# Side-chain substitutions in a minibinder against an Okeania methyltransferase

The site on this methyltransferase small domain-containing protein from Okeania posed a mixed chemical problem. Its helices and loops presented aliphatic and aromatic side chains among charges of both signs, so a binder had to cover nonpolar surface while satisfying the polar groups nearby. All structures and binding effects described here were computed, not measured.

Target sequence: MNFFFKSIVSQILQNDIAWRILYNTVVRASEFIKSERIILQEPNCKQVVNHKDEVLSISPDLIVKHGPFKGMKYPDQKSVGSALIPKIVGSYESELHQIIGQICNTDYSEIVDIGCAEGYYAVGLAMRIPTARVFVYDIKGQAIDLCRQMAQINNVADRVITGSFCDINTLKSIPFTKKALIISDCEGYEKQLFTQQDVSFLVNCDLLIEIHDFIDPSISSTLRKCFSDTHSINVIESISHVIKANCSYCYEELQDYGLLDRRRLLSEGRPTMMKWFYLKPSL

Starting design, a 67-residue minibinder with three helices: MKSEREIRRNLAVAEAARDFVEAFIDDYNPEDERKYNQLYRAAATGDSDETEEAFKRFLYYLVYERR

Predicted structure:
Amino acid sequence: MNFFFKSIVSQILQNDIAWRILYNTVVRASEFIKSERIILQEPNCKQVVNHKDEVLSISPDLIVKHGPFKGMKYPDQKSVGSALIPKIVGSYESELHQIIGQICNTDYSEIVDIGCAEGYYAVGLAMRIPTARVFVYDIKGQAIDLCRQMAQINNVADRVITGSFCDINTLKSIPFTKKALIISDCEGYEKQLFTQQDVSFLVNCDLLIEIHDFIDPSISSTLRKCFSDTHSINVIESISHVIKANCSYCYEELQDYGLLDRRRLLSEGRPTMMKWFYLKPSL
Amino acid sequence: MKSEREIRRNLAVAEAARDFVEAFIDDYNPEDERKYNQLYRAAATGDSDETEEAFKRFLYYLVYERR
Repeated sequence: MNFFFKSIVSQILQNDIAWRILYNTVVRASEFIKSERIILQEPNCKQVVNHKDEVLSISPDLIVKHGPFKGMKYPDQKSVGSALIPKIVGSYESELHQIIGQICNTDYSEIVDIGCAEGYYAVGLAMRIPTARVFVYDIKGQAIDLCRQMAQINNVADRVITGSFCDINTLKSIPFTKKALIISDCEGYEKQLFTQQDVSFLVNCDLLIEIHDFIDPSISSTLRKCFSDTHSINVIESISHVIKANCSYCYEELQDYGLLDRRRLLSEGRPTMMKWFYLKPSL
Repeated sequence: MKSEREIRRNLAVAEAARDFVEAFIDDYNPEDERKYNQLYRAAATGDSDETEEAFKRFLYYLVYERR
């Protein structure tokens, strides 16, 4: 950051009138820029475009190269809801890797994956936790078809049970026998899912919920009210693709890509900072 | 209780700060994400005064504390 920029900002920080002018300008400009970006966005604009040759250059066999699900096979160059390259590299949601390690060391009897996409977590966890039956739900038929193929090619199809829509009654119908984990990535439906009815049937479950506050700002506060009396809440915040790219030199498959290409390849298509709630029973 | 319009406006300020980091800061510093997340948390509560103070704190960090 150059000397003139630092000098100007320093003077503004020390002058209340200058600060007021700057801040009001930022607020107005931010609202304008956001409005123009929405107008120019394509439908489904949050998906990252993957180049065919880049996927095969990173993993010719479509095998996950790093992370908690290293060795998992993909049946096709397709992903649902997010770019395939982060999943194949193993950088996908690296913010969660320590928590996924804890999960993999737990003998869950049931795992429920709501918004399973192509089955990255569902199949990966089925492979790592041989005691678990994994119940998977997604409203997209193509996601369920890919998830079945993923489970079959990874030899866990006998423990991956597929459905479509998961409302609270569907969730209640799942027979929890010993210890259950609920994973949710519902794209803003998480508020509606967990507030339809009393969730006391979940008091002994672990939960990992992706939070979409940018869709509905009240999601976080609503879910805290649902669970704070019965669960501890650990908040995990997202890491930008800029930082992931700057820390990506541990991935030897990316050696020939410069920093700007790594930013693109490792992007998970997040519109803003996002977070997860990791919920464990308090008693 | 904060209005949905007020929360959206405050989140737009936080998004502008993220865009600045992504556009103008090329070197990795893990403290950047921590400072941005403080601003985002303030914006998400919908408190406009808290959001403004967190934005001022973010600029202070960028000018005086970032290495």

Each step was made on the template, meaning the best design up to that point, and was compared with it. Substituted residues always belong to the binder.

## Step 1: Y40→K

Y40, in helix 2, packed against target M273. With lysine there, predicted affinity was essentially unchanged. K40 only grazed target P271, T272 and M273, suggesting that the ring contributed little at this stage. The template was retained.

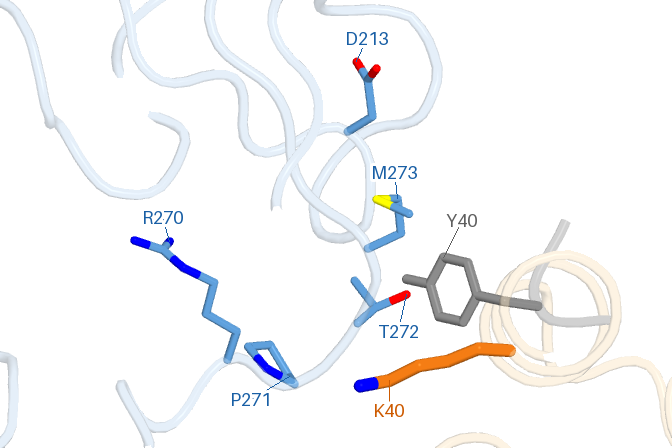
Y40→K near target P271, T272 and M273, with the old side chain in gray, the new one in orange and target residues in blue. These views use one predicted model apiece and draw its polar contacts as dashes; the description keeps to bonds found in a majority of the models.

## Step 2: L59→Q

L59, in helix 3, lay against target V9 and W19. Glutamine was predicted to impair binding and was discarded. No reliable pose emerged, but a polar amide probably suited this hydrophobic patch poorly.

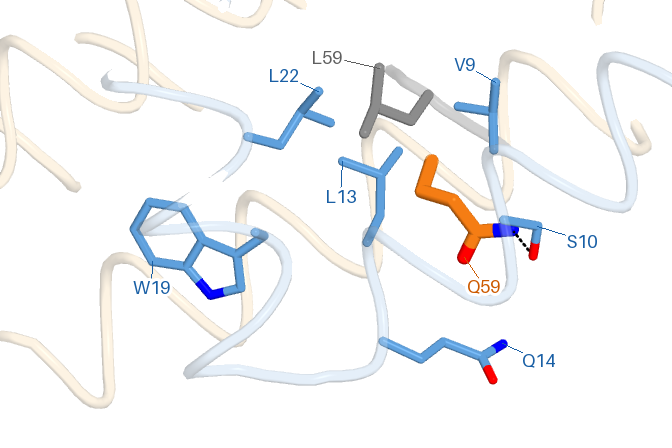
L59→Q with target V9, L13 and W19.

## Step 3: E22→L and N37→D

E22, in helix 1, touched target V242, while N37, in helix 2, hydrogen-bonded to target E237 and contacted M273. The predicted effect was neutral, and neither substitution was kept. L22 packed against target H241 and V242, and D37 hydrogen-bonded to target T272 instead, so new contacts may have offset the lost bond.

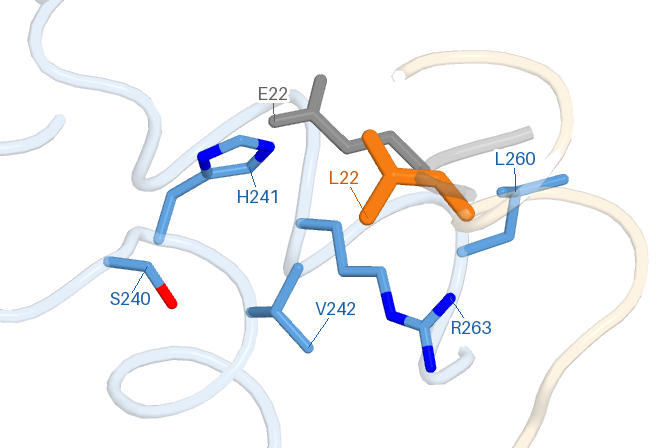
E22→L with target H241, V242 and R263.

## Step 4: D27→E and E52→D

Loop residue D27 had no stable target contact. E52, in helix 3, packed against target W19 and Y23, hydrogen-bonded to W19 and formed a salt bridge with R20. The modelled interaction got weaker, and the template stood. The pose was uncertain. Aspartate may have been too short to reach E52's partners, although the substitutions were not separated.

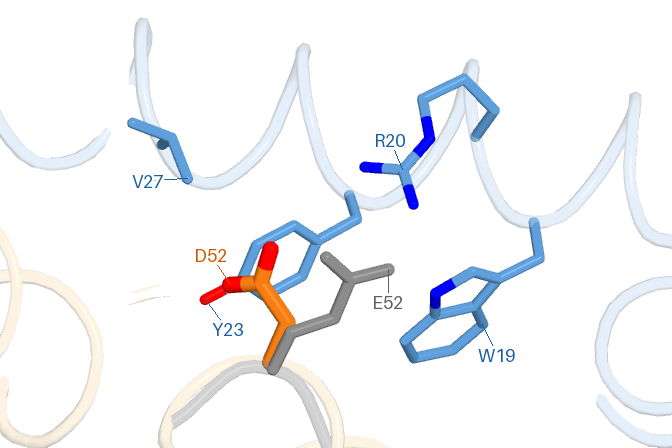
E52→D laid onto the earlier design's pose, with target W19, R20 and Y23.

## Step 5: R66→K

R66, near the C-terminus, made no lasting contact with the target. The lysine variant was predicted to bind more tightly and became the template. K66 made no lasting contact either. Elsewhere, binder E15 gained a salt bridge with target R37, and binder I25 a backbone hydrogen bond to target R263, but the contacts did not explain how position 66 had this effect.

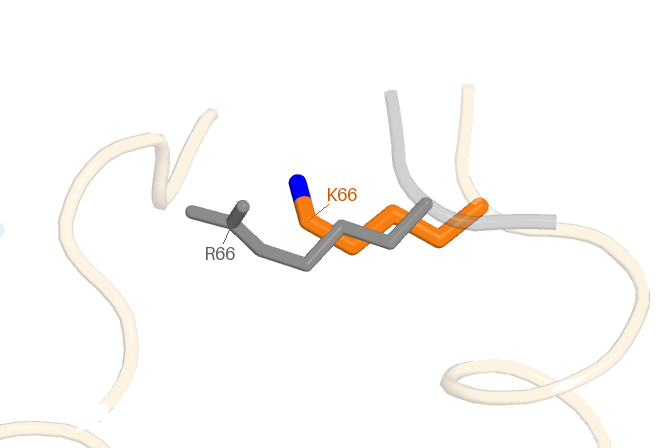
R66→K, with no target residue close enough to be drawn.

## Step 6: F20→W

F20, in helix 1, rested on target F5. Predicted affinity decreased with tryptophan, so phenylalanine stayed. W20 contacted target L22 instead of F5, perhaps because the larger ring could not fit in the same place.

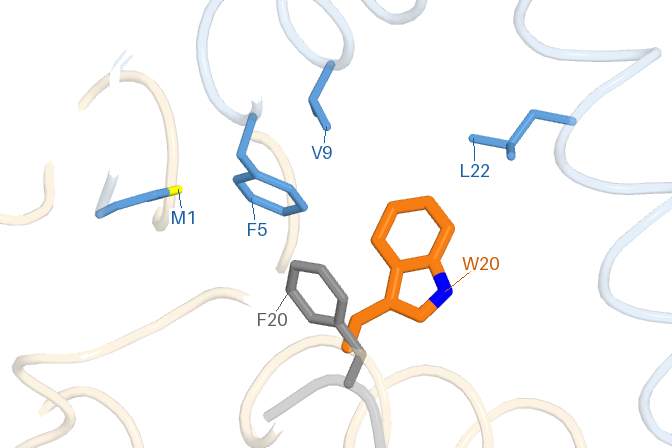
F20→W with target F5, V9 and L22.

## Step 7: P30→Q and K56→R

P30, in helix 2, brushed target I243, and K56, in helix 3, lay against target L13 and W19. Predicted affinity increased greatly, and both substitutions entered the template.

Q30 hydrogen-bonded to the backbone of target S238. R56 stayed against target W19 while adding a salt bridge with D16 and a hydrogen bond to the L13 backbone. Arginine's flat guanidinium group can serve several acceptors at once, and glutamine offers donors that proline lacks. Either or both could have outweighed the hydrogen bonds that binder E33 lost to target S240.

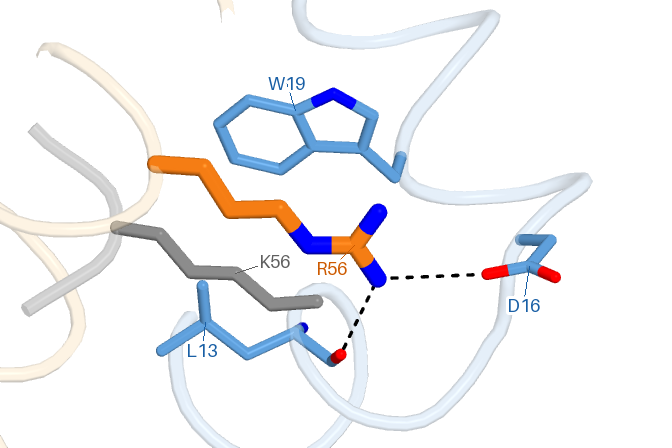
K56→R with target L13, D16 and W19.

## Step 8: Y36→G and L62→R

Y36, in helix 2, hydrogen-bonded to the backbone of target P271 and packed against T272. L62, in helix 3, lightly touched target M1. The predicted effect was strongly negative, and the pair was dropped. The complex could not be modelled with confidence. Glycine removed the ring and tends to destabilize helices, while arginine added charge near a nonpolar residue, so either could have been responsible.

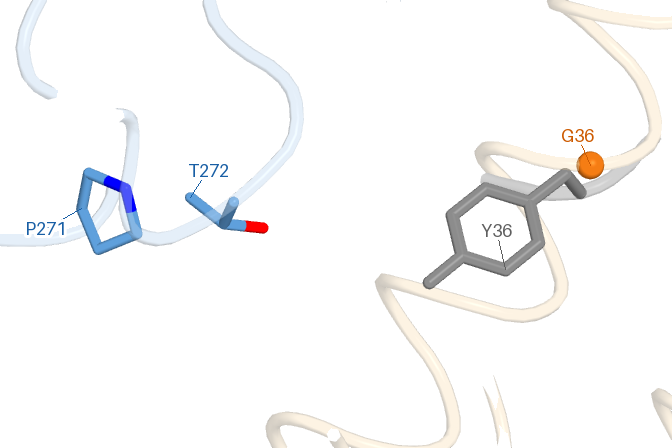
Y36→G with target P271 and T272.

## Step 9: F24→Y and R41→L

F24, in helix 1, packed against target F5. R41, in helix 2, had been paired with target E237 at the start but now only skimmed D213. The modelled interaction got stronger, and both substitutions were carried forward.

L41 packed against target F214, whereas Y24 merely grazed target M1. Binder T45 also reached target P217, and binder Q30 gained a hydrogen bond to target E237. Exchanging an underused charge for hydrophobic contact was a plausible cause, though it was not tested alone.

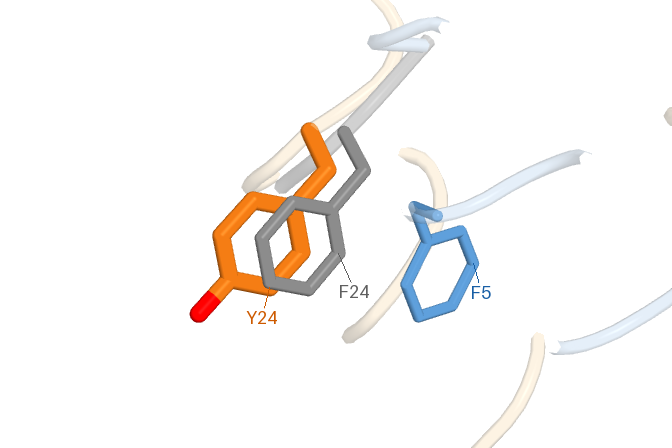
F24→Y with target F5.

## Step 10: E15→Q and K66→D

E15, in helix 1, lay against target K34 and formed a salt bridge with it, while K66 had marginal contact with target K6. This variant was predicted to bind more weakly and was set aside. Q15 moved onto target I38, and D66 had no stable partner. Losing the salt bridge may have mattered, as may the charge reversal at position 66.

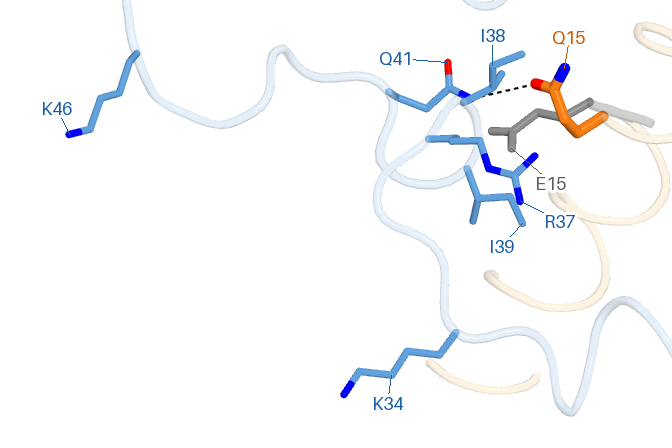
E15→Q with target K34, R37 and I38.

## Step 11: R9→E and N37→S

R9, in helix 1, packed against target V27 and E31 and formed a salt bridge with the latter. N37 now hydrogen-bonded to target T272 and touched M273. Together, the substitutions were predicted to impair binding and were not adopted. E9 put a negative charge beside target E31, probably turning attraction into repulsion. S37 kept the M273 contact but lost the hydrogen bond.

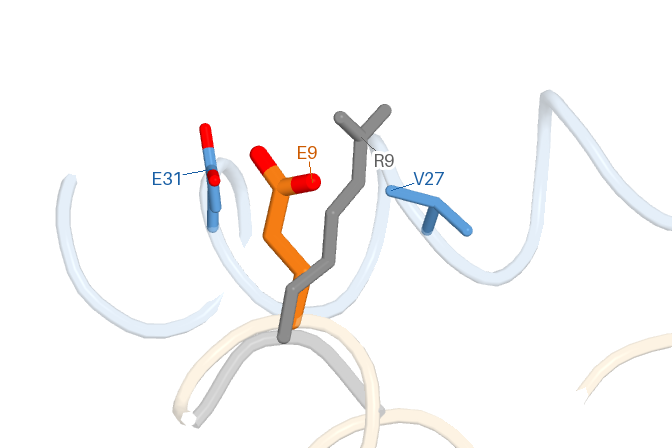
R9→E with target V27 and E31.

## Step 12: A23→N and R56→P

A23, in helix 1, grazed target L260, and R56 engaged target L13, D16 and W19. Predicted affinity decreased sharply, leaving the template unchanged. N23 made the same marginal contact as alanine, but P56 retained only the packing against W19. Proline was the likelier cause, since it removed both polar interactions and could distort helix 3.

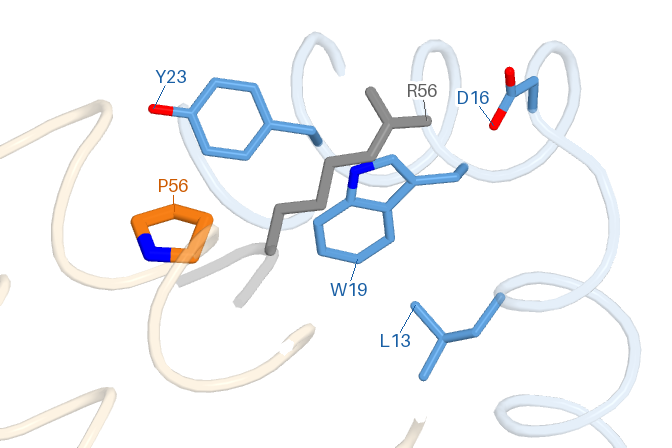
R56→P with target L13, D16 and W19.

## Step 13: E15→V and L59→R

E15 was paired with target K34, and L59 covered target V9 and W19. The modelled interaction got much weaker, and the variant was rejected. The binder shifted, leaving V15 barely against target P271 and R59 without a stable contact. As in step 2, a polar side chain at position 59 appeared unsuitable, although the lost K34 salt bridge may have contributed.

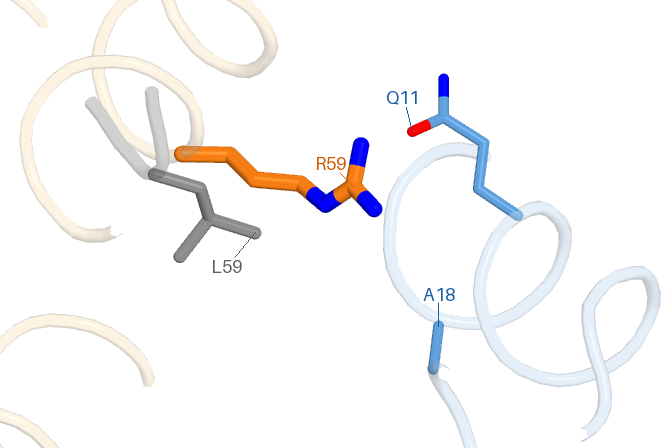
L59→R with the old binder laid onto the new pose, showing target Q11 and A18.

## Step 14: E22→L

In this template, E22 hydrogen-bonded to target H241, packed against V242 and made a backbone hydrogen bond to R263. The predicted effect of leucine alone was negative, so glutamate remained. L22 kept only the V242 contact, and binder I25 and D26 lost their backbone bonds to target R263. The neutral result in step 3 may have reflected the absence of this network in the starting design, or compensation by N37→D.

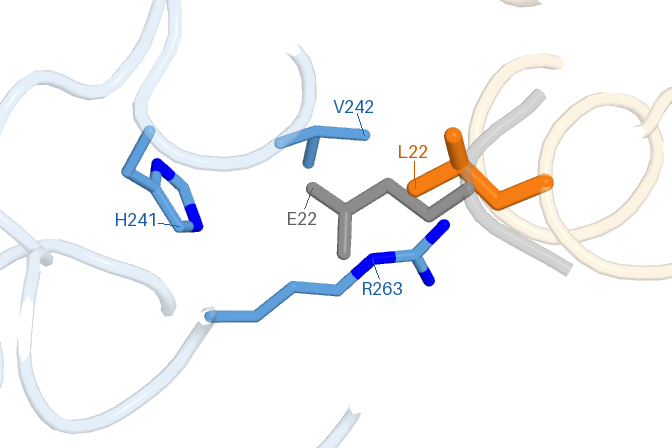
E22→L with target H241, V242 and R263.

## Step 15: I25→V and R34→A

Loop residue I25 touched target M1 and hydrogen-bonded through its backbone to R263. R34, in helix 2, formed a salt bridge with target E237 and lay against M273. Predicted affinity decreased, and the template was kept. V25 preserved the backbone bond but lost M1, A34 had no lasting contact, and binder Q30 lost both hydrogen bonds. The shorter side chains probably gave up useful reach, in unknown proportions.

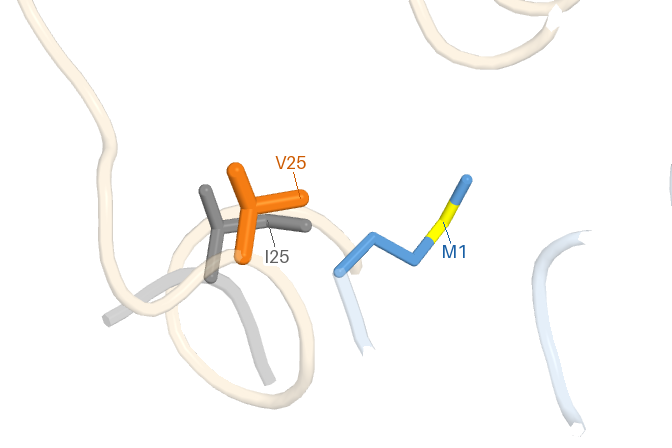
I25→V with target M1.

## Step 16: E22→L and N37→S

E22 contacted target H241, V242 and R263, and N37 contacted target T272 and M273. The variant was predicted to bind more weakly and was not taken forward. L22 and S37 retained packing against V242 and M273, respectively, but lost their hydrogen bonds. Because E22→L alone was already unfavorable, no separate cost could be assigned to serine.

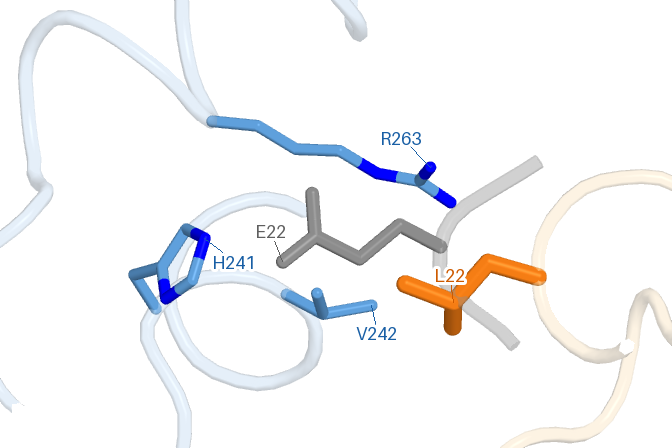
E22→L shown with target H241, V242 and R263.

## The final design

The best design came from step 9 and carried F24→Y, P30→Q, R41→L, K56→R and R66→K. It was predicted to bind far more tightly than the starting design, with a confidently modelled interface.

Final sequence: MKSEREIRRNLAVAEAARDFVEAYIDDYNQEDERKYNQLYLAAATGDSDETEEAFRRFLYYLVYEKR

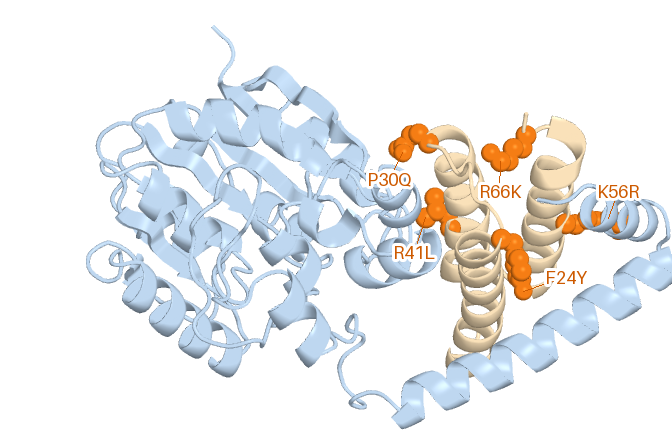
The whole final complex, with the target in pale blue, the binder in pale orange and side chains that differ from the start as orange spheres.

## What the target wants from a binder

The predictions favored nonpolar side chains over the target's hydrophobic patches: binder L59 on V9 and W19, F20 on F5, and L41 on F214. Around these, they favored long, complementary charges, pairing binder R9, E15, R34, E52 and R56 with target E31, K34, E237, R20 and D16, respectively. Hydrogen-bonding side chains suited the target's loops, notably binder E22 at H241 and Q30 at S238, and Y36 supplied a ring against target T272.

Single substitutions argued against glutamine at position 59, tryptophan at 20 and, once its hydrogen bonds had formed, leucine at 22. They also favored lysine over arginine at 66, for no evident reason. The remaining preferences rested on paired substitutions and were less certain. These suggested avoiding like charges face to face, shortened or neutralized salt-bridge partners, and glycine or proline at contact positions within helices.